# Mutating an antibody Fv against an archaeal GIY-YIG domain-containing protein

The starting design is an antibody Fv whose heavy chain (HC) lies mainly against helices of an archaeal GIY-YIG domain-containing protein, while its light chain (LC) covers nearby loops and a strand.

Target sequence: MDSNELSLLLKGISDWRPFTEYTIRRAPTRPGVYVIRMAGGRRFGRLRGESDILYIGSTEAKKGLRQRLRQYLHPGPTQWTNKRVNQLAKKYEMEVAWYPCDEAGNLEHQLLRRYLEQHDELPPLNHASRKRLKKTLVETIKVSDEGIPEGFSVNNED

Starting design: VH: QVQLQQPGTELVNPGASLKMSCKTSGYNFLYAQIHWVKQTPGQGLEWIGAIIVLLEFTSYSQKFKGKATLTTDTSSSTAYMQLSSLTSEDSAVYYCARLEPTGEIYWGQGTSVTVSS VL: QIVLTQSPSSLAVSVGEKVTLSCKSSQSLDYGFKNKQFLAWYQQKSGRSPKLLLHWYSTRASGVPDRFTGSGSGTDFTLTISSVKAEDLAVYYCQQDVVLRWTFGGGTKLEIK

This is the structural model for those sequences.
């Protein structure tokens, strides 16, 4: 599953826009699914195949997608996943799209199931392990046709 | 060009179940969203539910939870809706519709269901 | 849940008259997409399936005449028929389609005098 397949499955998904404060202020205050991808057509290797999808998430909270996405830009001290997404958004060009819907958690589950079926692993930022995330990002940069990010090293894994 | 084909008429007994078909044409049935809509005379259009074929993801109107079941057969590019425990209130025209990424929506001709009272 | 309220419930006009139909949403349909508010308009003639006229509140579907135009802002939407023809006799529905869940308005019956 990559961003192109996702756009075919979720008809009416938002445009892909830079993962910034400006973009997130325009997100709806409704429940839904959101997806974060690498910008610029950059893809990375998976255990099976390739993808550009970094994260699939959802919210069923009252304040909806806008508040949930804002938490990634303003992470609390104990919100490790949010901090991780925030740091990567500053280092790499990342884009976000959203799909307002009811039953967003169930839809997220089915999207992750489809991703897992195709790639034999979850999207990199859906992993619990920080160590595995670093390895995935190093491999991504190695196979990219685009420029190498500043200061990145393939030898940092445990 | 997307086309949706539905049977024209179904006559059924109270208490029975009915499974109606919606055969679609065009590309990429796996990526289709198929929606189902009920129309009774004087009541307008009422959304029943939808299925995203590839994900096998279904969403139902609260009124139709437990009443309608949406399924597909990918080998024949056909969507199905099953209605259970039929009553005279289920007598209506039932449409299937396909939502495209362009925002366009294509409709079947409808199935007229009559449940004898 | 989104509720769509259409007005008037019915009206009768002469051929050549301008008609404006209203659809009000209980929640904004502007989800941060410039020019893509998720409201559609349908025409349904007696005994036939609904026919899409407009989607994204103002975009005409293929083959729809220029006399059908849409406008709106978040919660308030209108369908305008600039010069009604006899063939425009129908019920007109608005519909929100931003989520997998659809909502329809109650419809407006247009009659030709």

Residues are numbered sequentially along each chain, not by an antibody scheme, and those without an HC or LC label belong to the target. All structures and outcomes here are computed, not measured, with each mutation's effect inferred from a predicted interface.

In CDR-H1, HC Y31 hydrogen-bonds to E5 and rests against L8 and L9. CDR-H2 lays HC L54, HC L55 and HC F57 along the helical stretch from N106 to R114. LC Y31 reaches R30, W98 and P100, while salt bridges join LC K36 to D15 and LC R101 to D102. Each mutant is built on and compared with the current lead, initially this design.

## Mutant 1: HC L30->F / HC Q33->F / LC F33->L

HC L30 grazes L9, HC Q33 hydrogen-bonds to the L9 backbone, and LC F33 lies against I13 and S14. The triple mutant is predicted to bind far worse. It has no reliable pose from which to read new contacts. Replacing a hydrogen-bonding amide with a bulky ring may contribute, but the three effects cannot be separated.

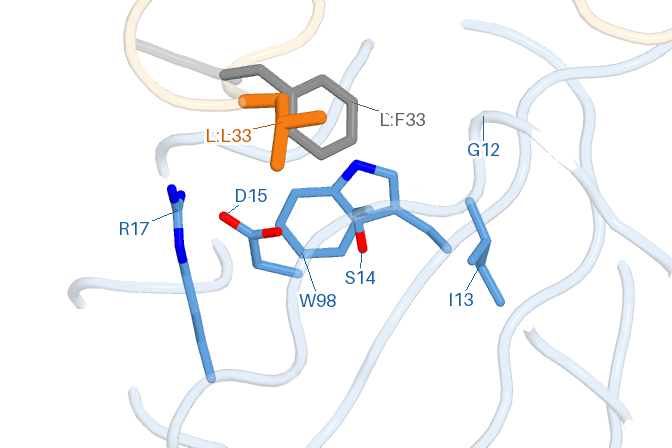
LC F33->L is overlaid near target I13, S14 and W98, with the old side chain gray, the new one orange and target residues blue. Here and below, any dashes link polar atoms that lie close in one sampled model; only those that persist from model to model count as bonds in the text.

## Mutant 2: HC Q33->E / HC T102->S

HC Q33, the partner of the L9 backbone, becomes an acid, while HC T102, which has no steady contact, loses a methyl group. The pair is predicted to be strongly deleterious. The Fv cannot be placed with confidence, so contacts offer no explanation and neither mutation can be blamed alone.

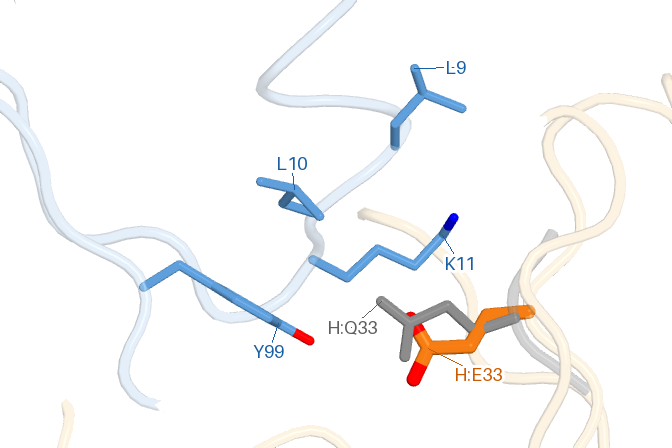
HC Q33->E is shown with target L9, L10, K11 and Y99.

## Mutant 3: HC Y31->R / LC F33->M

Two aromatic residues change: HC Y31, which touches E5, L8 and L9, and LC F33, beside I13 and S14. These mutations are predicted to weaken binding. Methionine still meets I13 and S14 and adds D15, but arginine retains only L8. Losing the tyrosine's hydrogen bond and broad packing is a plausible cause, although it is not tested separately.

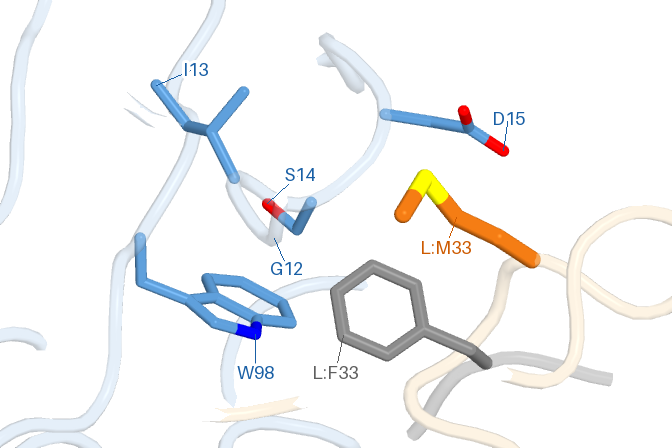
LC F33->M appears beside target I13, S14 and D15.

## Mutant 4: HC L55->W

HC L55 nestles among Q110, L111 and R114, and its backbone hydrogen-bonds to R113. With tryptophan here, the Fv is predicted to bind much worse. No dependable pose emerges. The space against this helix probably accommodates a branched aliphatic side chain more easily than a large, rigid indole.

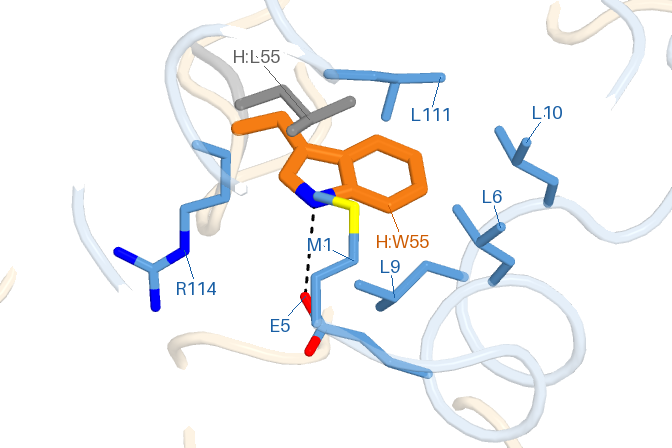
HC L55->W is shown among target L9, L111 and R114.

## Mutant 5: HC L54->A / LC V99->T

HC L54 contacts L9 and R114, and LC V99 sits against P100 and C101. The combination is predicted to be beneficial, and it becomes the current lead. Alanine only brushes L9 and R114, threonine keeps P100, and LC Y31 loses its hydrogen bond to R30. These sparser contacts do not explain the gain, which could come from either mutation.

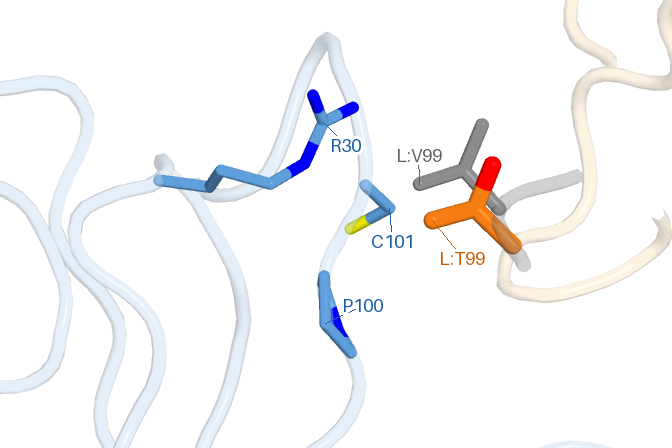
LC V99->T is drawn with target R30, P100 and C101.

## Mutant 6: HC L55->Y

In the current lead, HC L55 touches L9 as well as Q110, L111 and R114. Tyrosine is predicted to weaken binding greatly, and the pose becomes uncertain. Together with the tryptophan result, this suggests a snug site with little room for a large aromatic group.

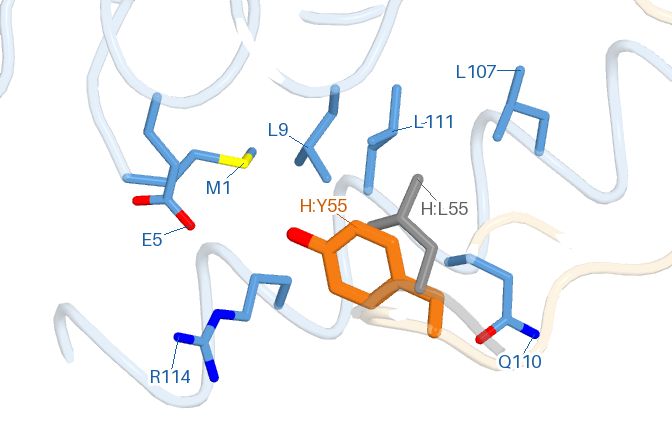
HC L55->Y appears with target L9, Q110, L111 and R114.

## Mutant 7: HC L55->Y / LC Y31->F

The same replacement of the helix-facing HC L55 is paired with removal of the hydroxyl from LC Y31, which now rests on P28. This mutant is predicted to bind far worse, again without a trustworthy pose. HC L55->Y could account for the whole loss, so little is learned about the phenylalanine.

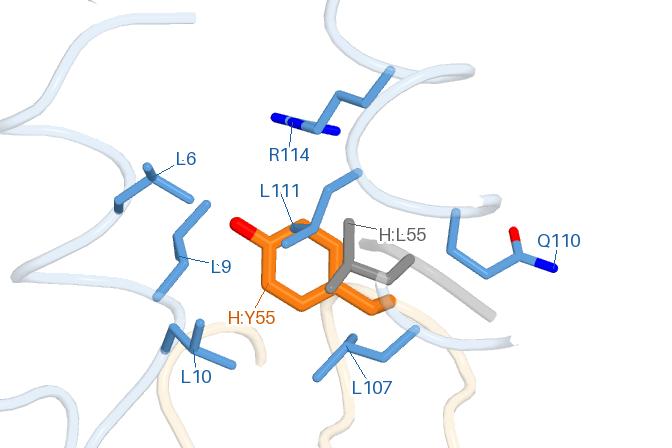
HC L55->Y is viewed near target L9, L107, L111 and R114.

## Mutant 8: HC F57->Y / LC K36->R

HC F57 lies over N106 and L107, while LC K36 pairs with D15. These conservative mutations are together predicted to be deleterious. Tyrosine keeps the same neighbors and arginine keeps the salt bridge, leaving the loss unexplained. Preserving contacts evidently does not guarantee an equally favorable prediction.

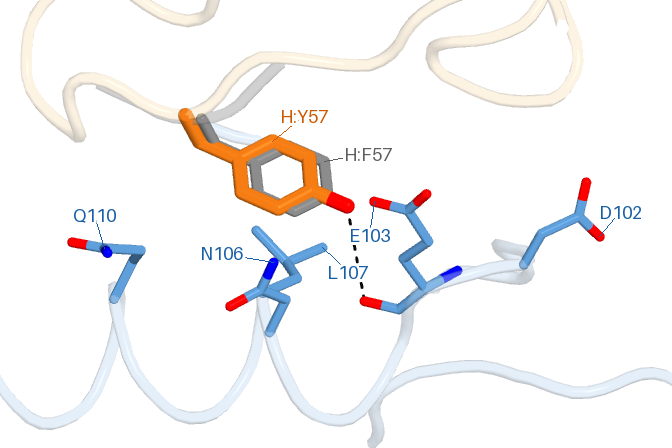
HC F57->Y is shown beside target E103, N106, L107 and Q110.

## Mutant 9: HC I52->Y

HC I52 makes only glancing contact with L9 and L10. The tyrosine mutant is predicted to bind worse. Its ring meets L10 and its hydroxyl group can supply the new hydrogen bond to Y99. HC F57 also gains Q110, and LC D97 forms a salt bridge with K11.

However, HC Y31 loses a backbone hydrogen bond to K11, HC L55 loses its packing against R114, and HC K65 loses a salt bridge with E103. Accommodating the ring seems to cost more elsewhere than it returns locally.

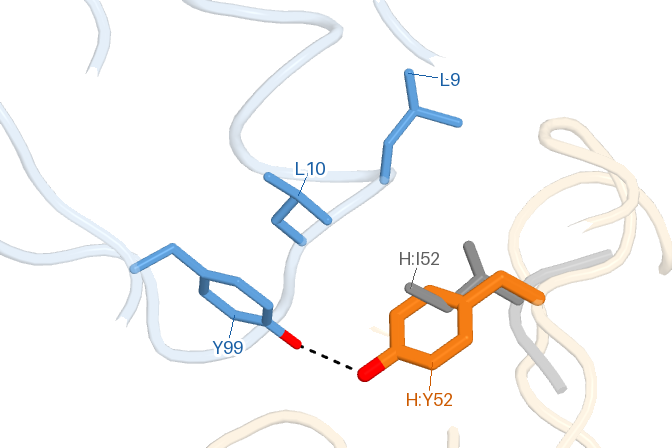
HC I52->Y is drawn with target L9, L10 and Y99.

## Mutant 10: HC Q33->E

In the current lead, HC Q33 merely skims L9, K11 and Y99. Glutamate is predicted to strengthen binding and is carried forward. It packs against K11, and LC Y31 regains its hydrogen bond to R30. A negative charge near lysine may help, although no salt bridge is seen.

Mutant 2 contains the same mutation, but there it comes with HC T102->S and replaces a glutamine that still bonds to the L9 backbone. Either difference could explain the opposite outcome.

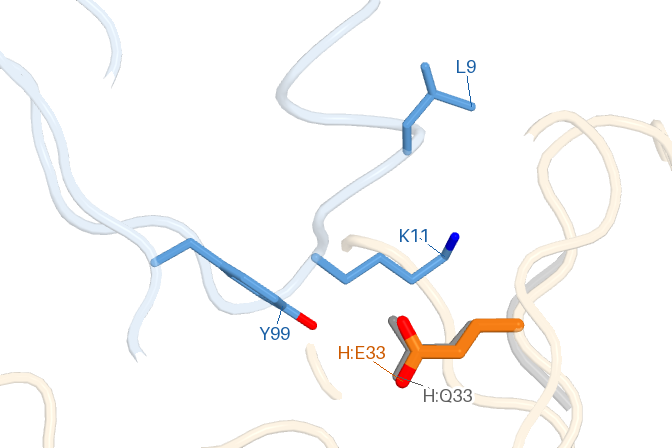
HC Q33->E appears beside target L9, K11 and Y99.

## Mutant 11: HC I52->L / LC L100->M

Both original residues make faint contacts, HC I52 with L9 and L10, and LC L100 with Y99. Changing them is predicted to be highly deleterious. The pose shifts, bringing the new leucine to Q110, R113 and R114 and the methionine to E117. LC Y31 loses its W98 hydrogen bond and P100 packing, and LC F33 leaves R17. Given mutant 9, isoleucine may help position CDR-H2, though the methionine could also contribute.

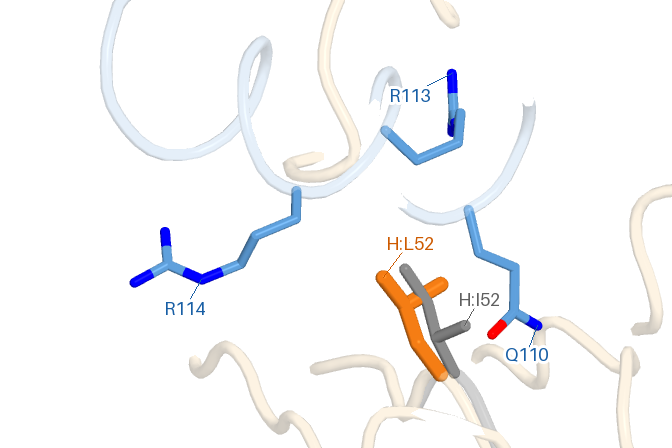
HC I52->L is shown in superimposed binders with target Q110, R113 and R114.

## Mutant 12: HC P101->G

HC P101, in CDR-H3, presses against L8 and K11. Glycine is predicted to weaken binding severely. The Fv adopts a different pose, in which this residue just reaches N106. Proline restricts the backbone and offers a nonpolar ring, whereas glycine does neither, so this lead probably relies on that stiffness or packing.

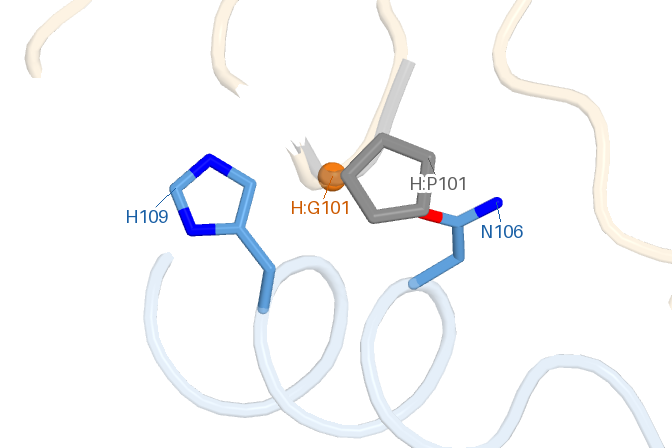
HC P101->G is shown in superimposed binders with target N106 and H109.

## Mutant 13: LC Y31->D / LC D97->N / LC V98->A

LC Y31 contacts P28, R30 and P100, with a hydrogen bond to R30 and a backbone hydrogen bond to W98. LC D97 has no lasting contact, and LC V98 lightly touches R30 and P100. The triple mutant is predicted to bind better and becomes the current lead.

Aspartate keeps the backbone bond to W98 and rests against S14, close to the like charge of D15. Asparagine makes no steady contact, and alanine grazes P100. Elsewhere, HC F57 gains E103 while LC R101 loses its salt bridge to D102. These mixed changes do not clearly explain the gain or single out one mutation.

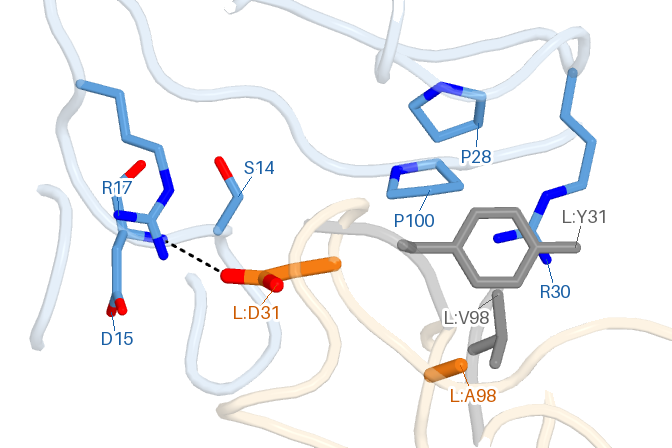
LC Y31->D / LC V98->A are drawn with target S14, D15, P28, R30 and P100.

## Mutant 14: HC L99->T / HC P101->G / LC L100->M

HC L99 lies against K11, HC P101 meets L8 and K11, and LC L100 brushes Y99. The set is predicted to be neutral, so the current lead stays.

Threonine keeps K11, which glycine scarcely reaches. Methionine contacts C101 and forms a backbone-to-backbone hydrogen bond with P100. New hydrogen bonds link HC E33 to Y99 and the LC S28 backbone to R30, and LC R101 pairs with D102 again, while LC D31 leaves S14, D15 and W98. The glycine is tolerated here, unlike in mutant 12, perhaps because the accompanying mutations or the altered light chain compensate.

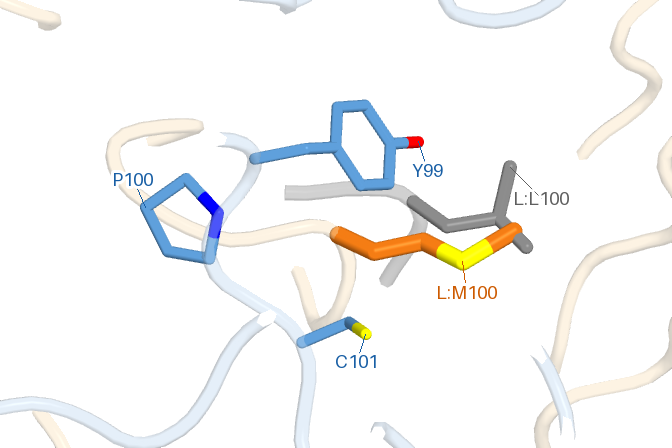
LC L100->M appears with target Y99, P100 and C101.

## The final design and what the target favors

The best design is mutant 13, which carries HC Q33->E / HC L54->A / LC Y31->D / LC D97->N / LC V98->A / LC V99->T. It is predicted to bind far better than the starting design, with a confidently modelled interface.

Final design: VH: QVQLQQPGTELVNPGASLKMSCKTSGYNFLYAEIHWVKQTPGQGLEWIGAIIVALEFTSYSQKFKGKATLTTDTSSSTAYMQLSSLTSEDSAVYYCARLEPTGEIYWGQGTSVTVSS VL: QIVLTQSPSSLAVSVGEKVTLSCKSSQSLDDGFKNKQFLAWYQQKSGRSPKLLLHWYSTRASGVPDRFTGSGSGTDFTLTISSVKAEDLAVYYCQQNATLRWTFGGGTKLEIK

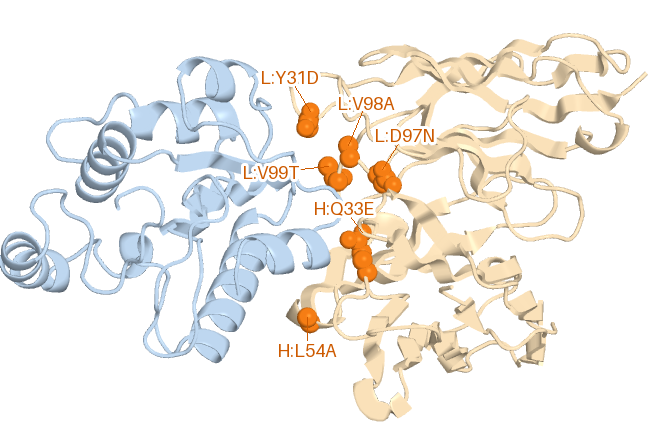
The whole final complex is shown with the target pale blue, the binder pale orange and side chains that differ from the start as orange spheres.

On the target's helices, the predictions favor closely fitted, largely nonpolar side chains. Leucine suits HC 55, between L9 and L111, and phenylalanine at HC 57 covers N106 and L107, with HC S59 hydrogen-bonding to nearby E103. Tyrosine at HC 31 combines packing against L8 and L9 with a hydrogen bond to E5. Around K11, the preferred arrangement is glutamate at HC 33, leucine at HC 99 and proline at HC 101.

The light chain supplies polar partners, with LC K36 pairing with D15 and LC N35 hydrogen-bonding to D15 and R17. The aromatic LC F33 lies against R17, T23, R26 and W98. Alanine at HC 54 and the smaller or more polar residues at LC 31, LC 98 and LC 99, like asparagine at LC 97, are supported only in the combinations tried.

The predictions argue against large aromatics at HC 55, tyrosine at HC 52, and glycine introduced alone at HC 101. They favor preserving the fit of the whole interface over adding bulk to gain a local contact.